Designing a minibinder against the ferredoxin-type protein NapF

The site considered here, on the ferredoxin-type protein NapF from an unclassified Shewanella, poses a problem of mixed chemistry. Arginines and lysines lie close to exposed hydrophobic side chains and open backbone, so a binder must cover nonpolar surface without stranding the neighbouring charges. Every structure and verdict on binding below is computed, and none is measured.

The target sequence is: MAIDAQKRRLFRRQPSSSIRPPYSRTDADFTDLCNRCQLCIPTCDTGILIAGDGGFVEVDFTKGECTFCGKCQQVCEAPVFNPEQAKPWSHLAVVAHHCLAFEGVMCQTCRDNCDVTAIRFDLHAKPAPTPHINPDLCNGCGACVASCPVQAITMKVPTSTD

The starting design, an 89-residue minibinder, is: QMYHHQILPPYSDGGIYLKIELIRDDDSGLYWLNRIDVDKNDPSDYYMIPIKTFKSAQKMVDFILSAFGDLKDDEMKSLKSEIEKFLAQ

In silico complex, binder last:
């Protein structure tokens, strides 16, 4: 039987990579395009942009969410952004099993902070209702990451290898 | 009501640290396909990686079988058997 290599990659762990500002180009290496001026960092109203390795900007969703305001793109003079691309990012929210719901604690904080309604709770789950992220609805904004009381939610690219 | 089934893939570089999770959600009419990544540093913890949702069971089955199209005959039979257990719920 012929293998579909693109689908197969979804079933392999991949190493973590730095998350870049929304609508950063996916067709080129970010470090080849970004000039490290860091003008985007102070303009972010939610304070989630940080200087990462090599002086290249990264997103830290533990500090808050992206509101998709476009200010980082507006100040950038380098060719790092493509506003025409269909999705702002490739990452989406991922829930770890140490989420309070899997320990029997009633917690729906992530759903309450999800403006796109991407988080569905299995109301029949035992010992408590448990969250499930719909990959087709999640926009990667990070609101659920910052609000989680036990840091059980992170952003990951589904095709990553470890 | 959601019905869950987890499968240890018969061909995987991750060994026991990676599983396939199938979910039938009767309330939404969707089938959920997840990857389960066991934390190598804490095997009591794992991450539920959303892969894709499907409106029909057959489309989810076809997706999985095409991703593992290089399995040996006994491995493919084992994978199909696990999928049939899920569908029979």
């Amino acid at each position: 039987m012929a293998i579909d290599a693109q689908k197969r990659r979804l079933f392999r762990r991949q190493p973590s990579s730095s998350i870049r500002p929304p609508y950063s180009r996916t067709d080129a290496d970010f470090t080849d395009l970004c000039n490290r001026c860091q003008l985007c960092i102070p303009t972010c109203d939610t304070g989630i942009l940080i200087a990462g390795d090599g002086g290249f900007v990264e997103v830290d969703f533990t500090k808050g969410e992206c509101t998709f305001c476009g200010k980082c793109q507006q100040v950038c003079e380098a060719p790092v952004f493509n506003p025409e691309q269909a999705k702002p990012w490739s990452h989406l929210a991922v829930v770890a099993h140490h989420c309070l719901a899997f320990e029997g604690v009633m917690c729906q904080t992530c759903r309450d902070n999800c403006d796109v309604t991407a988080i569905r709770f299995d109301l029949h789950a035992k010992p408590a209702p448990t969250p499930h992220i719909n990959p087709d609805l999640c926009n990667g904004c990070g609101a659920c990451v910052a609000s989680c009381p036990v840091q059980a939610i992170t952003m990951k690219v589904p095709t990553s290898t470890d | 009501q959601m019905y869950h089934h987890q499968i240890l893939p018969p061909y995987s570089d991750g060994g026991i640290y990676l599983k396939i999770e199938l979910i039938r959600d009767d309330d939404s009419g969707l089938y959920w396909l997840n990857r389960i990544d066991v934390d190598k540093n804490d095997p009591s913890d794992y991450y539920m990686i959303p892969i894709k949702t499907f409106k029909s069971a057959q489309k989810m089955v076809d997706f999985i079988l095409s991703a593992f199209g290089d399995l040996k005959d006994d491995e493919m039979k084992s994978l199909k058997s696990e999928i049939e257990k899920f569908l029979a719920q």

Binder residues are spelled out in full, and three-letter names denote the target's residues. The binder's fourth strand pairs with the target backbone at Val95 and His97, its helix lies against Lys7, Leu10 and Phe11, and its first three strands reach Arg120 and His132. Each design is compared with the baseline, the best design up to that point.

The first design changes aspartate 45 to histidine and methionine 48 to isoleucine, both in the fourth strand. The aspartate hydrogen-bonds to His97 and His98, while the methionine pairs with the Val95 backbone and packs against Val95 and Phe102. With these mutations, the baseline is predicted to be outperformed, and both are carried forward. Histidine 45 rests on His97, and isoleucine 48 keeps the backbone pairing and the Phe102 contact. A β-branched residue may steady the strand, although neither mutation is tested alone.

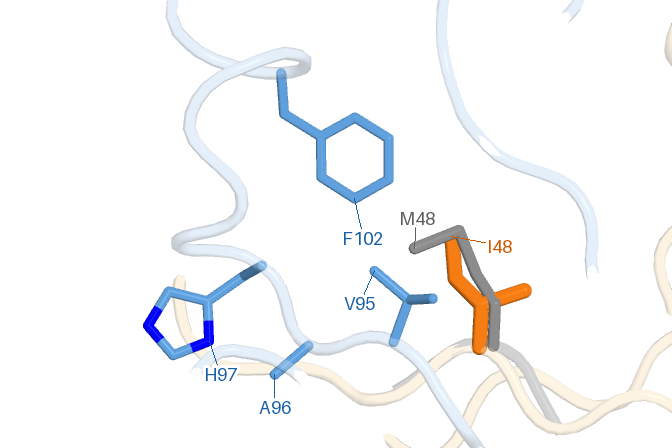
Methionine 48 to isoleucine beside Val95 and Phe102, with the old side chain gray, the new one orange and target residues blue. Only one of the repeated predictions is pictured each time, with dashes for its possible hydrogen bonds; the discussion ignores those that don't recur across predictions.

The next design changes tyrosine 11 to glutamine, serine 28 to glutamate and tyrosine 47 to glutamate. The first two sit in loops, touching Arg8 and Arg120 respectively, and tyrosine 47 lies on Ala96 and Lys156. These mutations are expected to strengthen the complex, and they join the baseline. Glutamine 11 makes no steady contact, but glutamate 28 forms a salt bridge with Arg120, and glutamate 47 forms one with Lys156 while packing on Val94 and Ala96. Pairing these basic residues with acids is the likely benefit.

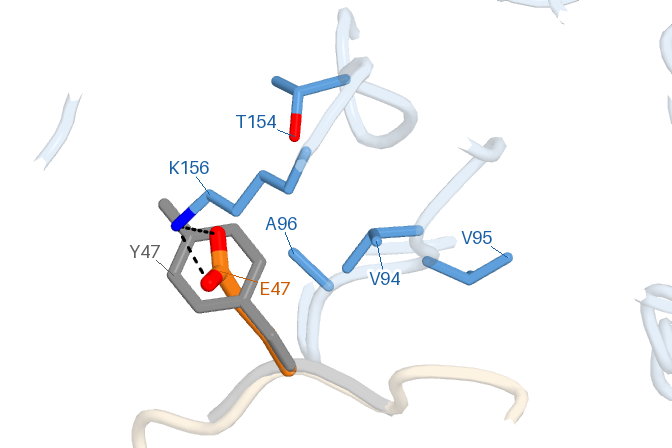
Tyrosine 47 to glutamate, with Val94, Ala96 and Lys156.

Four mutations follow together: methionine 2 to phenylalanine, proline 9 to isoleucine, isoleucine 49 to tyrosine and phenylalanine 63 to leucine. Methionine 2, in the first strand, touches Arg120, Asp122 and His132, while proline 9 has no steady partner. Isoleucine 49 meets Val94, and phenylalanine 63, in the helix, meets Lys7, Leu10 and Phe11. Against the target, the set makes for a better predicted binder and becomes the baseline. Positions 2 and 63 keep their partners, position 9 still has none, and tyrosine 49 extends to Lys156 and Pro158. The two new rings plausibly cover more surface, though the credit cannot be divided.

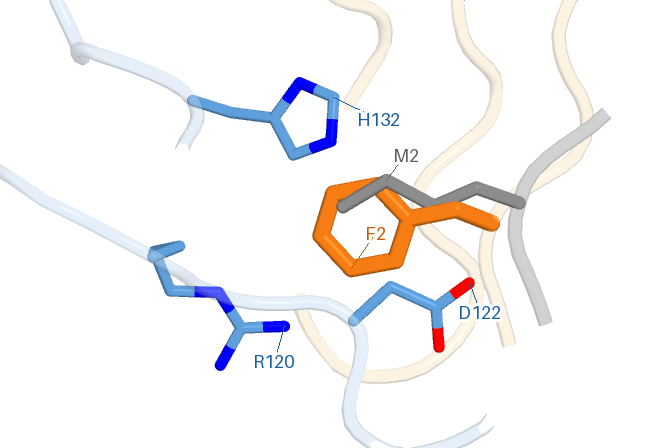
Methionine 2 to phenylalanine, with Arg120, Asp122 and His132.

Another design changes isoleucine 20 to valine, isoleucine 23 to leucine, aspartate 27 to glycine and arginine 35 to histidine. The isoleucines, in the second strand, contact Phe11 and His132 respectively, and the aspartate grazes Arg120. Arginine 35, in the third strand, lies on Phe11 and hydrogen-bonds to the backbone of Leu10, Arg12 and Pro158. Predicted affinity falls far below the baseline, and no reliable binding arrangement emerges. Losing the arginine is a reasonable suspect, since histidine is too short to reproduce its network.

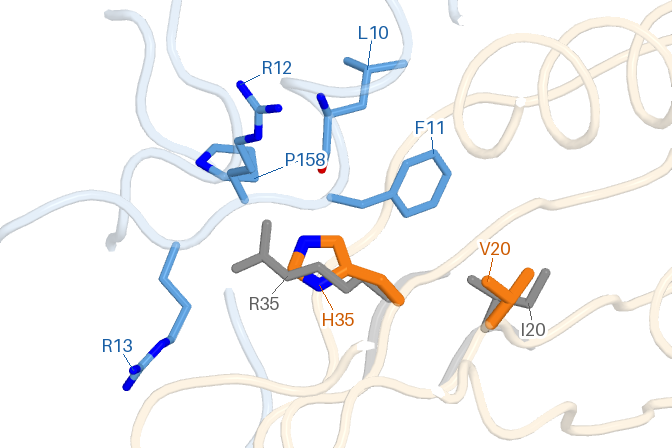
Arginine 35 to histidine and isoleucine 20 to valine, overlaid on the earlier pose near Leu10, Phe11, Arg12 and Pro158.

Isoleucine 48 to valine is then paired with leucine 63 to phenylalanine, at the contacts with Phe102 and with Lys7, Leu10 and Phe11. If these mutations go ahead, the baseline is predicted to be roughly matched, so it is retained. Both residues keep their partners, and serine 66 gains a hydrogen bond to Lys7. Each position appears to tolerate this exchange of hydrophobic side chains.

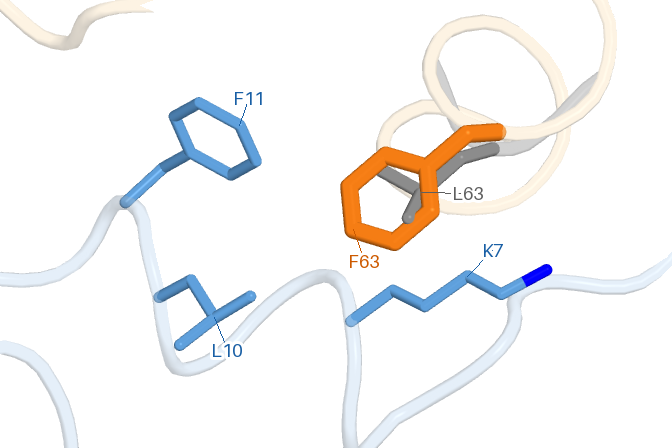
Leucine 63 to phenylalanine, with Lys7, Leu10 and Phe11.

The sixth design changes phenylalanine 2 to tyrosine, isoleucine 16 to proline, aspartate 37 to phenylalanine and phenylalanine 68 to methionine. Phenylalanine 2 lies on Arg120, Asp122 and His132, isoleucine 16 touches Arg13, aspartate 37 only brushes it, and phenylalanine 68, in the helix, covers Arg8 and Phe11. The combination is expected to weaken the complex and is set aside. Phenylalanine 37 packs on Arg12 and Arg13, and methionine 68 keeps the old contacts, but proline 16 nearly loses Arg13. Tyrosine 2 leaves Arg120, and aspartate 25 loses its salt bridge there. A looser hold on both Arg13 and Arg120 may explain the decline.

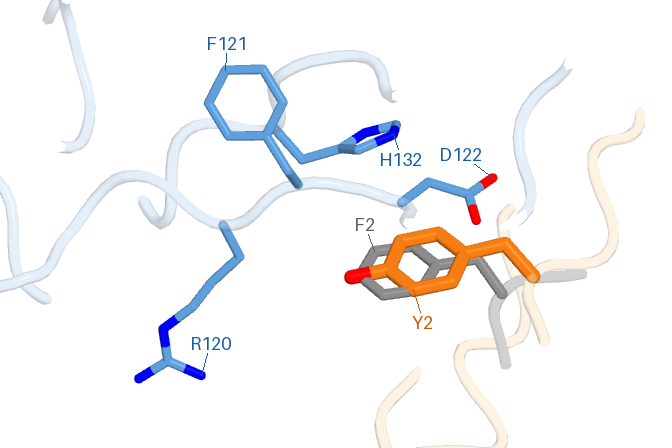
Phenylalanine 2 to tyrosine, with Arg120, Asp122 and His132.

The following design changes leucine 18 to alanine, aspartate 25 to glutamate, tyrosine 46 to glutamate and phenylalanine 68 to tyrosine. Leucine 18 skims Phe11, aspartate 25 pairs with Arg120, tyrosine 46 packs on His97 and Phe102, and phenylalanine 68 meets Arg8 and Phe11. The result is a much worse predicted binder, and the baseline stands. Positions 25 and 68 retain their contacts, and alanine 18 has no steady one. Glutamate 46 still pairs with the His97 backbone but loses Phe102. Removing that aromatic contact probably costs something, and shortening leucine 18 could also loosen the binder's fold.

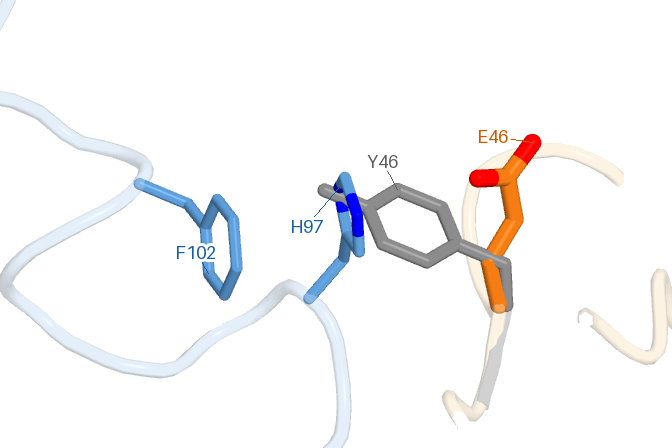
Tyrosine 46 to glutamate, with His97 and Phe102.

Isoleucine 16 to glutamate and isoleucine 48 to phenylalanine replace the residues resting on Arg13 and Phe102. Computed affinity drops sharply, and neither is kept. Glutamate 16 finds no steady partner, although aspartate 37 now pairs with Arg13. Phenylalanine 48 preserves the old contacts, while arginine 35 loses its hydrogen bonds to Leu10 and Pro158. The bulkier ring may shift the binder, or the loss of packing at Arg13 may disturb that region.

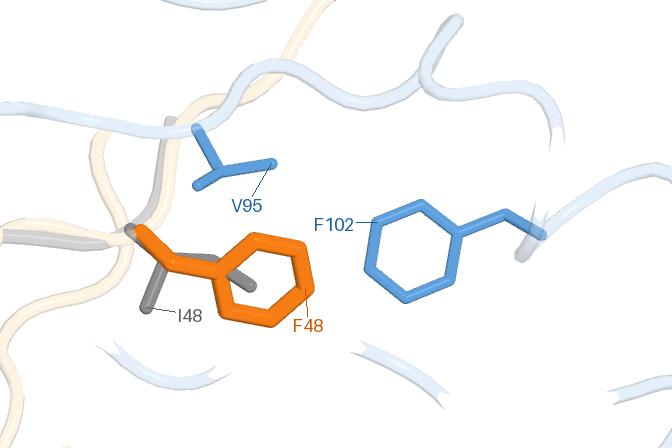
Isoleucine 48 to phenylalanine, with Val95 and Phe102.

The ninth design changes aspartate 25 to proline, glutamate 47 to arginine and leucine 63 to aspartate. The original acids pair with Arg120 and Lys156, and the leucine covers Lys7, Leu10 and Phe11. With these mutations, the baseline is predicted to remain by far the better binder. The pose shifts: proline 25 has no steady contact, arginine 47 pairs with Asp29 and Asp32, and aspartate 63 bridges to Lys7 but leaves Leu10 and Phe11. The new salt bridges apparently cannot replace the original ones and the hydrophobic packing.

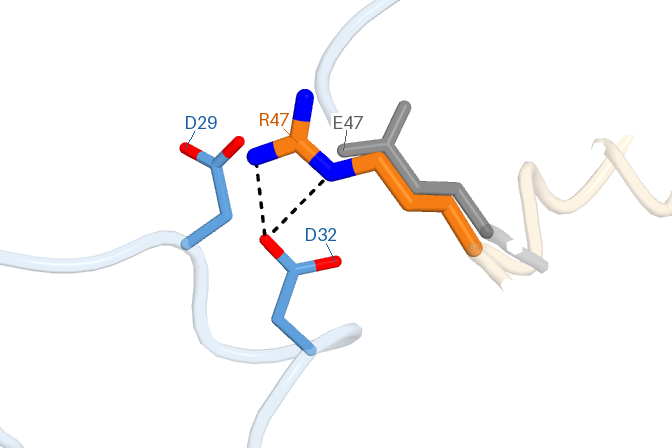
Glutamate 47 to arginine near Asp29 and Asp32, with the old binder overlaid on the new pose.

Next come glutamine 11 to tyrosine, histidine 45 to arginine, glutamate 47 to tyrosine and glycine 69 to alanine. Glutamine 11 grazes Arg8, histidine 45 touches His97, glutamate 47 meets Val94, Ala96 and Lys156, and glycine 69, in a loop, brushes the target's N-terminus. These mutations are expected to weaken the complex and are dropped. Positions 11 and 45 keep their contacts, and alanine 69 packs on Met1 and Ile3, but tyrosine 47 retains only Ala96. The lost Lys156 salt bridge is a likely cause, consistent with the earlier gain when glutamate arrived.

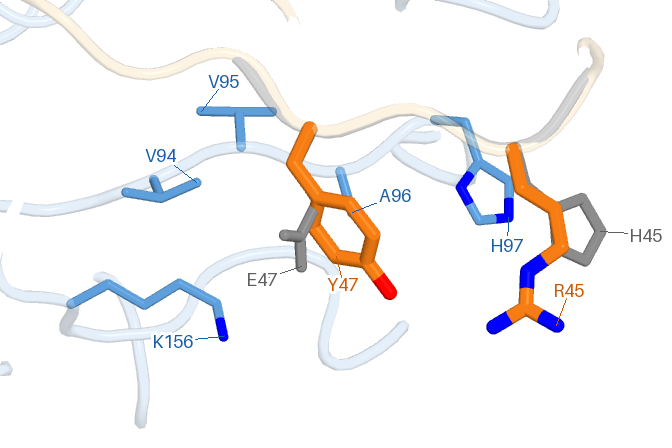
Glutamate 47 to tyrosine and histidine 45 to arginine, with Val94, Ala96, His97 and Lys156.

A further design changes isoleucine 9 to leucine, leucine 63 to phenylalanine and glycine 69 to alanine. Isoleucine 9 has no steady partner, leucine 63 lies on Lys7, Leu10 and Phe11, and glycine 69 is barely in contact. Together they make for an essentially unchanged predicted binder, and the baseline stays. Leucine 9 remains uninvolved, phenylalanine 63 keeps the same partners, and alanine 69 again reaches Met1 and Ile3. This suggests that the alanine is not responsible for the preceding decline.

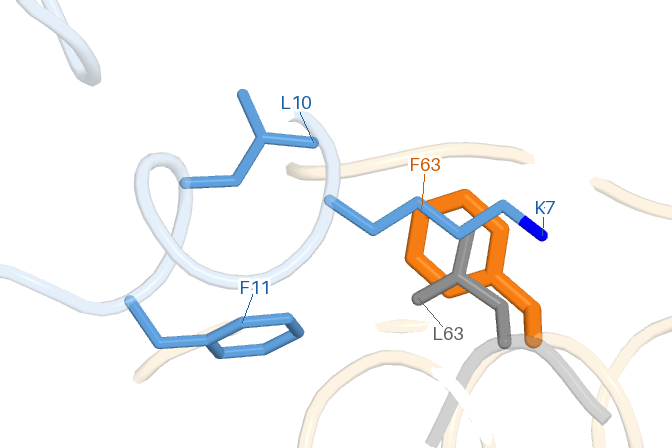
Leucine 63 to phenylalanine against Lys7, Leu10 and Phe11.

The twelfth design changes leucine 30 to glutamate, tyrosine 46 to phenylalanine, isoleucine 48 to glutamate and leucine 65 to arginine. Leucine 30 grazes Asn134, positions 46 and 48 pair with the target backbone and share Phe102, and leucine 65 touches Met1. Predicted affinity is greatly decreased, with no trustworthy pose, and the design is discarded. A charge beside Phe102 is a plausible cause, though the other mutations may contribute.

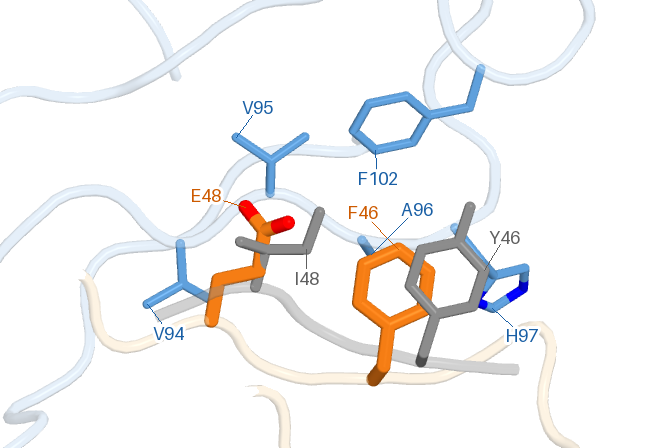
Isoleucine 48 to glutamate and tyrosine 46 to phenylalanine, overlaid on the earlier pose near Val95, His97 and Phe102.

Histidine 4 to threonine and histidine 45 to glutamine alter a marginal contact with His132 and the packing on His97. With both in place, the baseline is predicted to be about equalled, and it is kept. Threonine 4 has no steady contact, and glutamine 45 still rests on His97. Neither position seems to need the histidine ring.

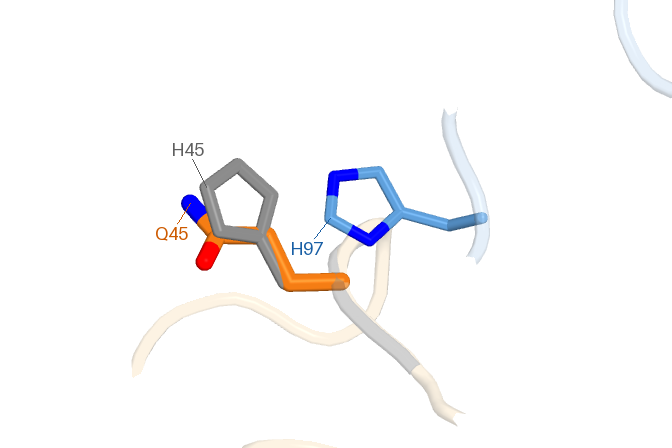
Histidine 45 to glutamine, with His97.

Another design changes phenylalanine 2 to arginine, histidine 4 to threonine and serine 66 to histidine. The phenylalanine covers Arg120, Asp122 and His132, histidine 4 skims His132, and the serine pairs with the Asp4 backbone. The set is expected to weaken the complex and is not adopted. Histidine 66 keeps that pairing and adds Met1, and threonine 4 grazes Asp122, but arginine 2 holds only Asp122. Since threonine 4 is tolerated above, suspicion falls mainly on the lost ring and the positive charge placed near Arg120.

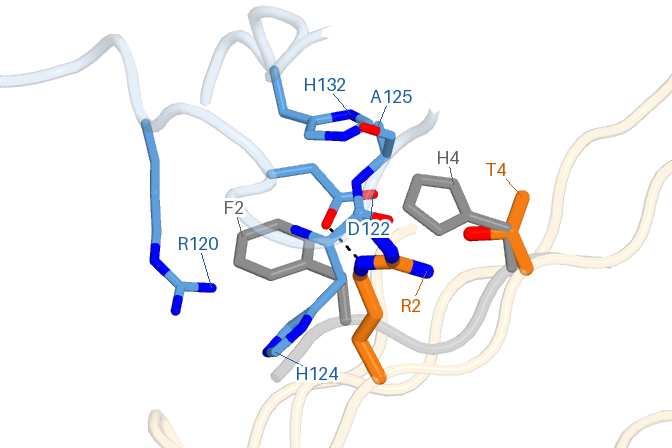
Phenylalanine 2 to arginine and histidine 4 to threonine, with Arg120, Asp122 and His132.

Aspartate 25 to threonine and phenylalanine 68 to methionine replace a salt-bridge partner of Arg120 and the ring on Arg8 and Phe11. They make for a far worse predicted binder, whose placement is uncertain, and the baseline holds. An earlier design with methionine 68 keeps its pose, which points toward position 25. Charge alone may not explain this, because the design with glutamate there also fares badly.

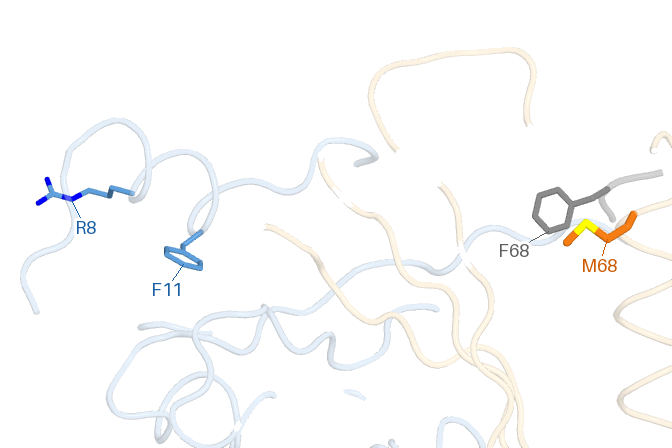
Phenylalanine 68 to methionine, with Arg8 and Phe11.

The sixteenth design changes leucine 33 to phenylalanine, lysine 52 to tyrosine and alanine 67 to valine. Leucine 33, in the third strand, and alanine 67, in the helix, both contact Phe11, the alanine also touches Lys7, and lysine 52 brushes Pro135. Predicted affinity is far lower than the baseline's, and no dependable pose is found. Enlarging two neighbours of Phe11 at once may leave it too little room.

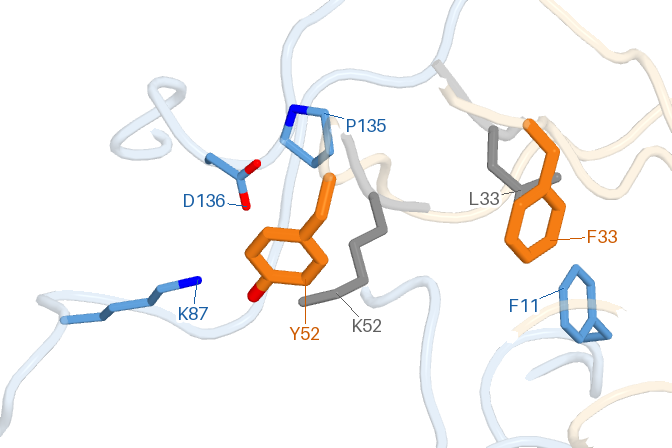
Lysine 52 to tyrosine and leucine 33 to phenylalanine, overlaid on the earlier pose near Phe11 and Pro135.

The best design overall is therefore the third, which accumulates the mutations of the first three. It is predicted to bind far better than the starting design, with a confidently modelled interface.

Its sequence is: QFYHHQILIPQSDGGIYLKIELIRDDDEGLYWLNRIDVDKNDPSHYEIYPIKTFKSAQKMVDLILSAFGDLKDDEMKSLKSEIEKFLAQ

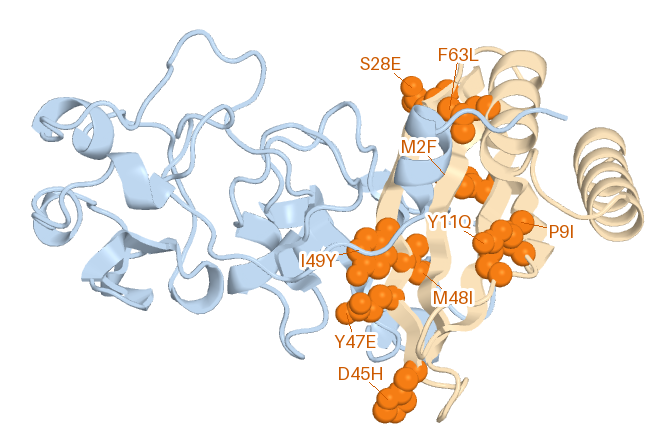
The final complex, with the target pale blue, the binder pale orange and side chains that differ from the start as orange spheres.

The predictions favor a binder that encloses Phe11 with closely fitted hydrophobic residues: isoleucine 20, leucine 33, alanine 67, phenylalanine 68, and leucine or phenylalanine at 63. Nearby, arginine 35 bonds to the target backbone and isoleucine 16 supports Arg13. Along the paired strand, they favor tyrosine 46 and isoleucine or valine at 48 against Phe102, glutamate 47 opposite Lys156, and tyrosine 49 over Val94 and Pro158. Around Arg120, they favor the acids aspartate 25 and glutamate 28, with the rings of phenylalanine 2 and tryptophan 32, the latter never varied. Positions 4, 9, 45 and 69 appear more permissive. Because mutations arrive in groups, individual assignments remain inferences, but the predictions weigh against charges on the hydrophobic patches, basic residues facing Arg120 or Lys156, replacement of aspartate 25 or arginine 35, and added bulk at positions 33, 48 and 67.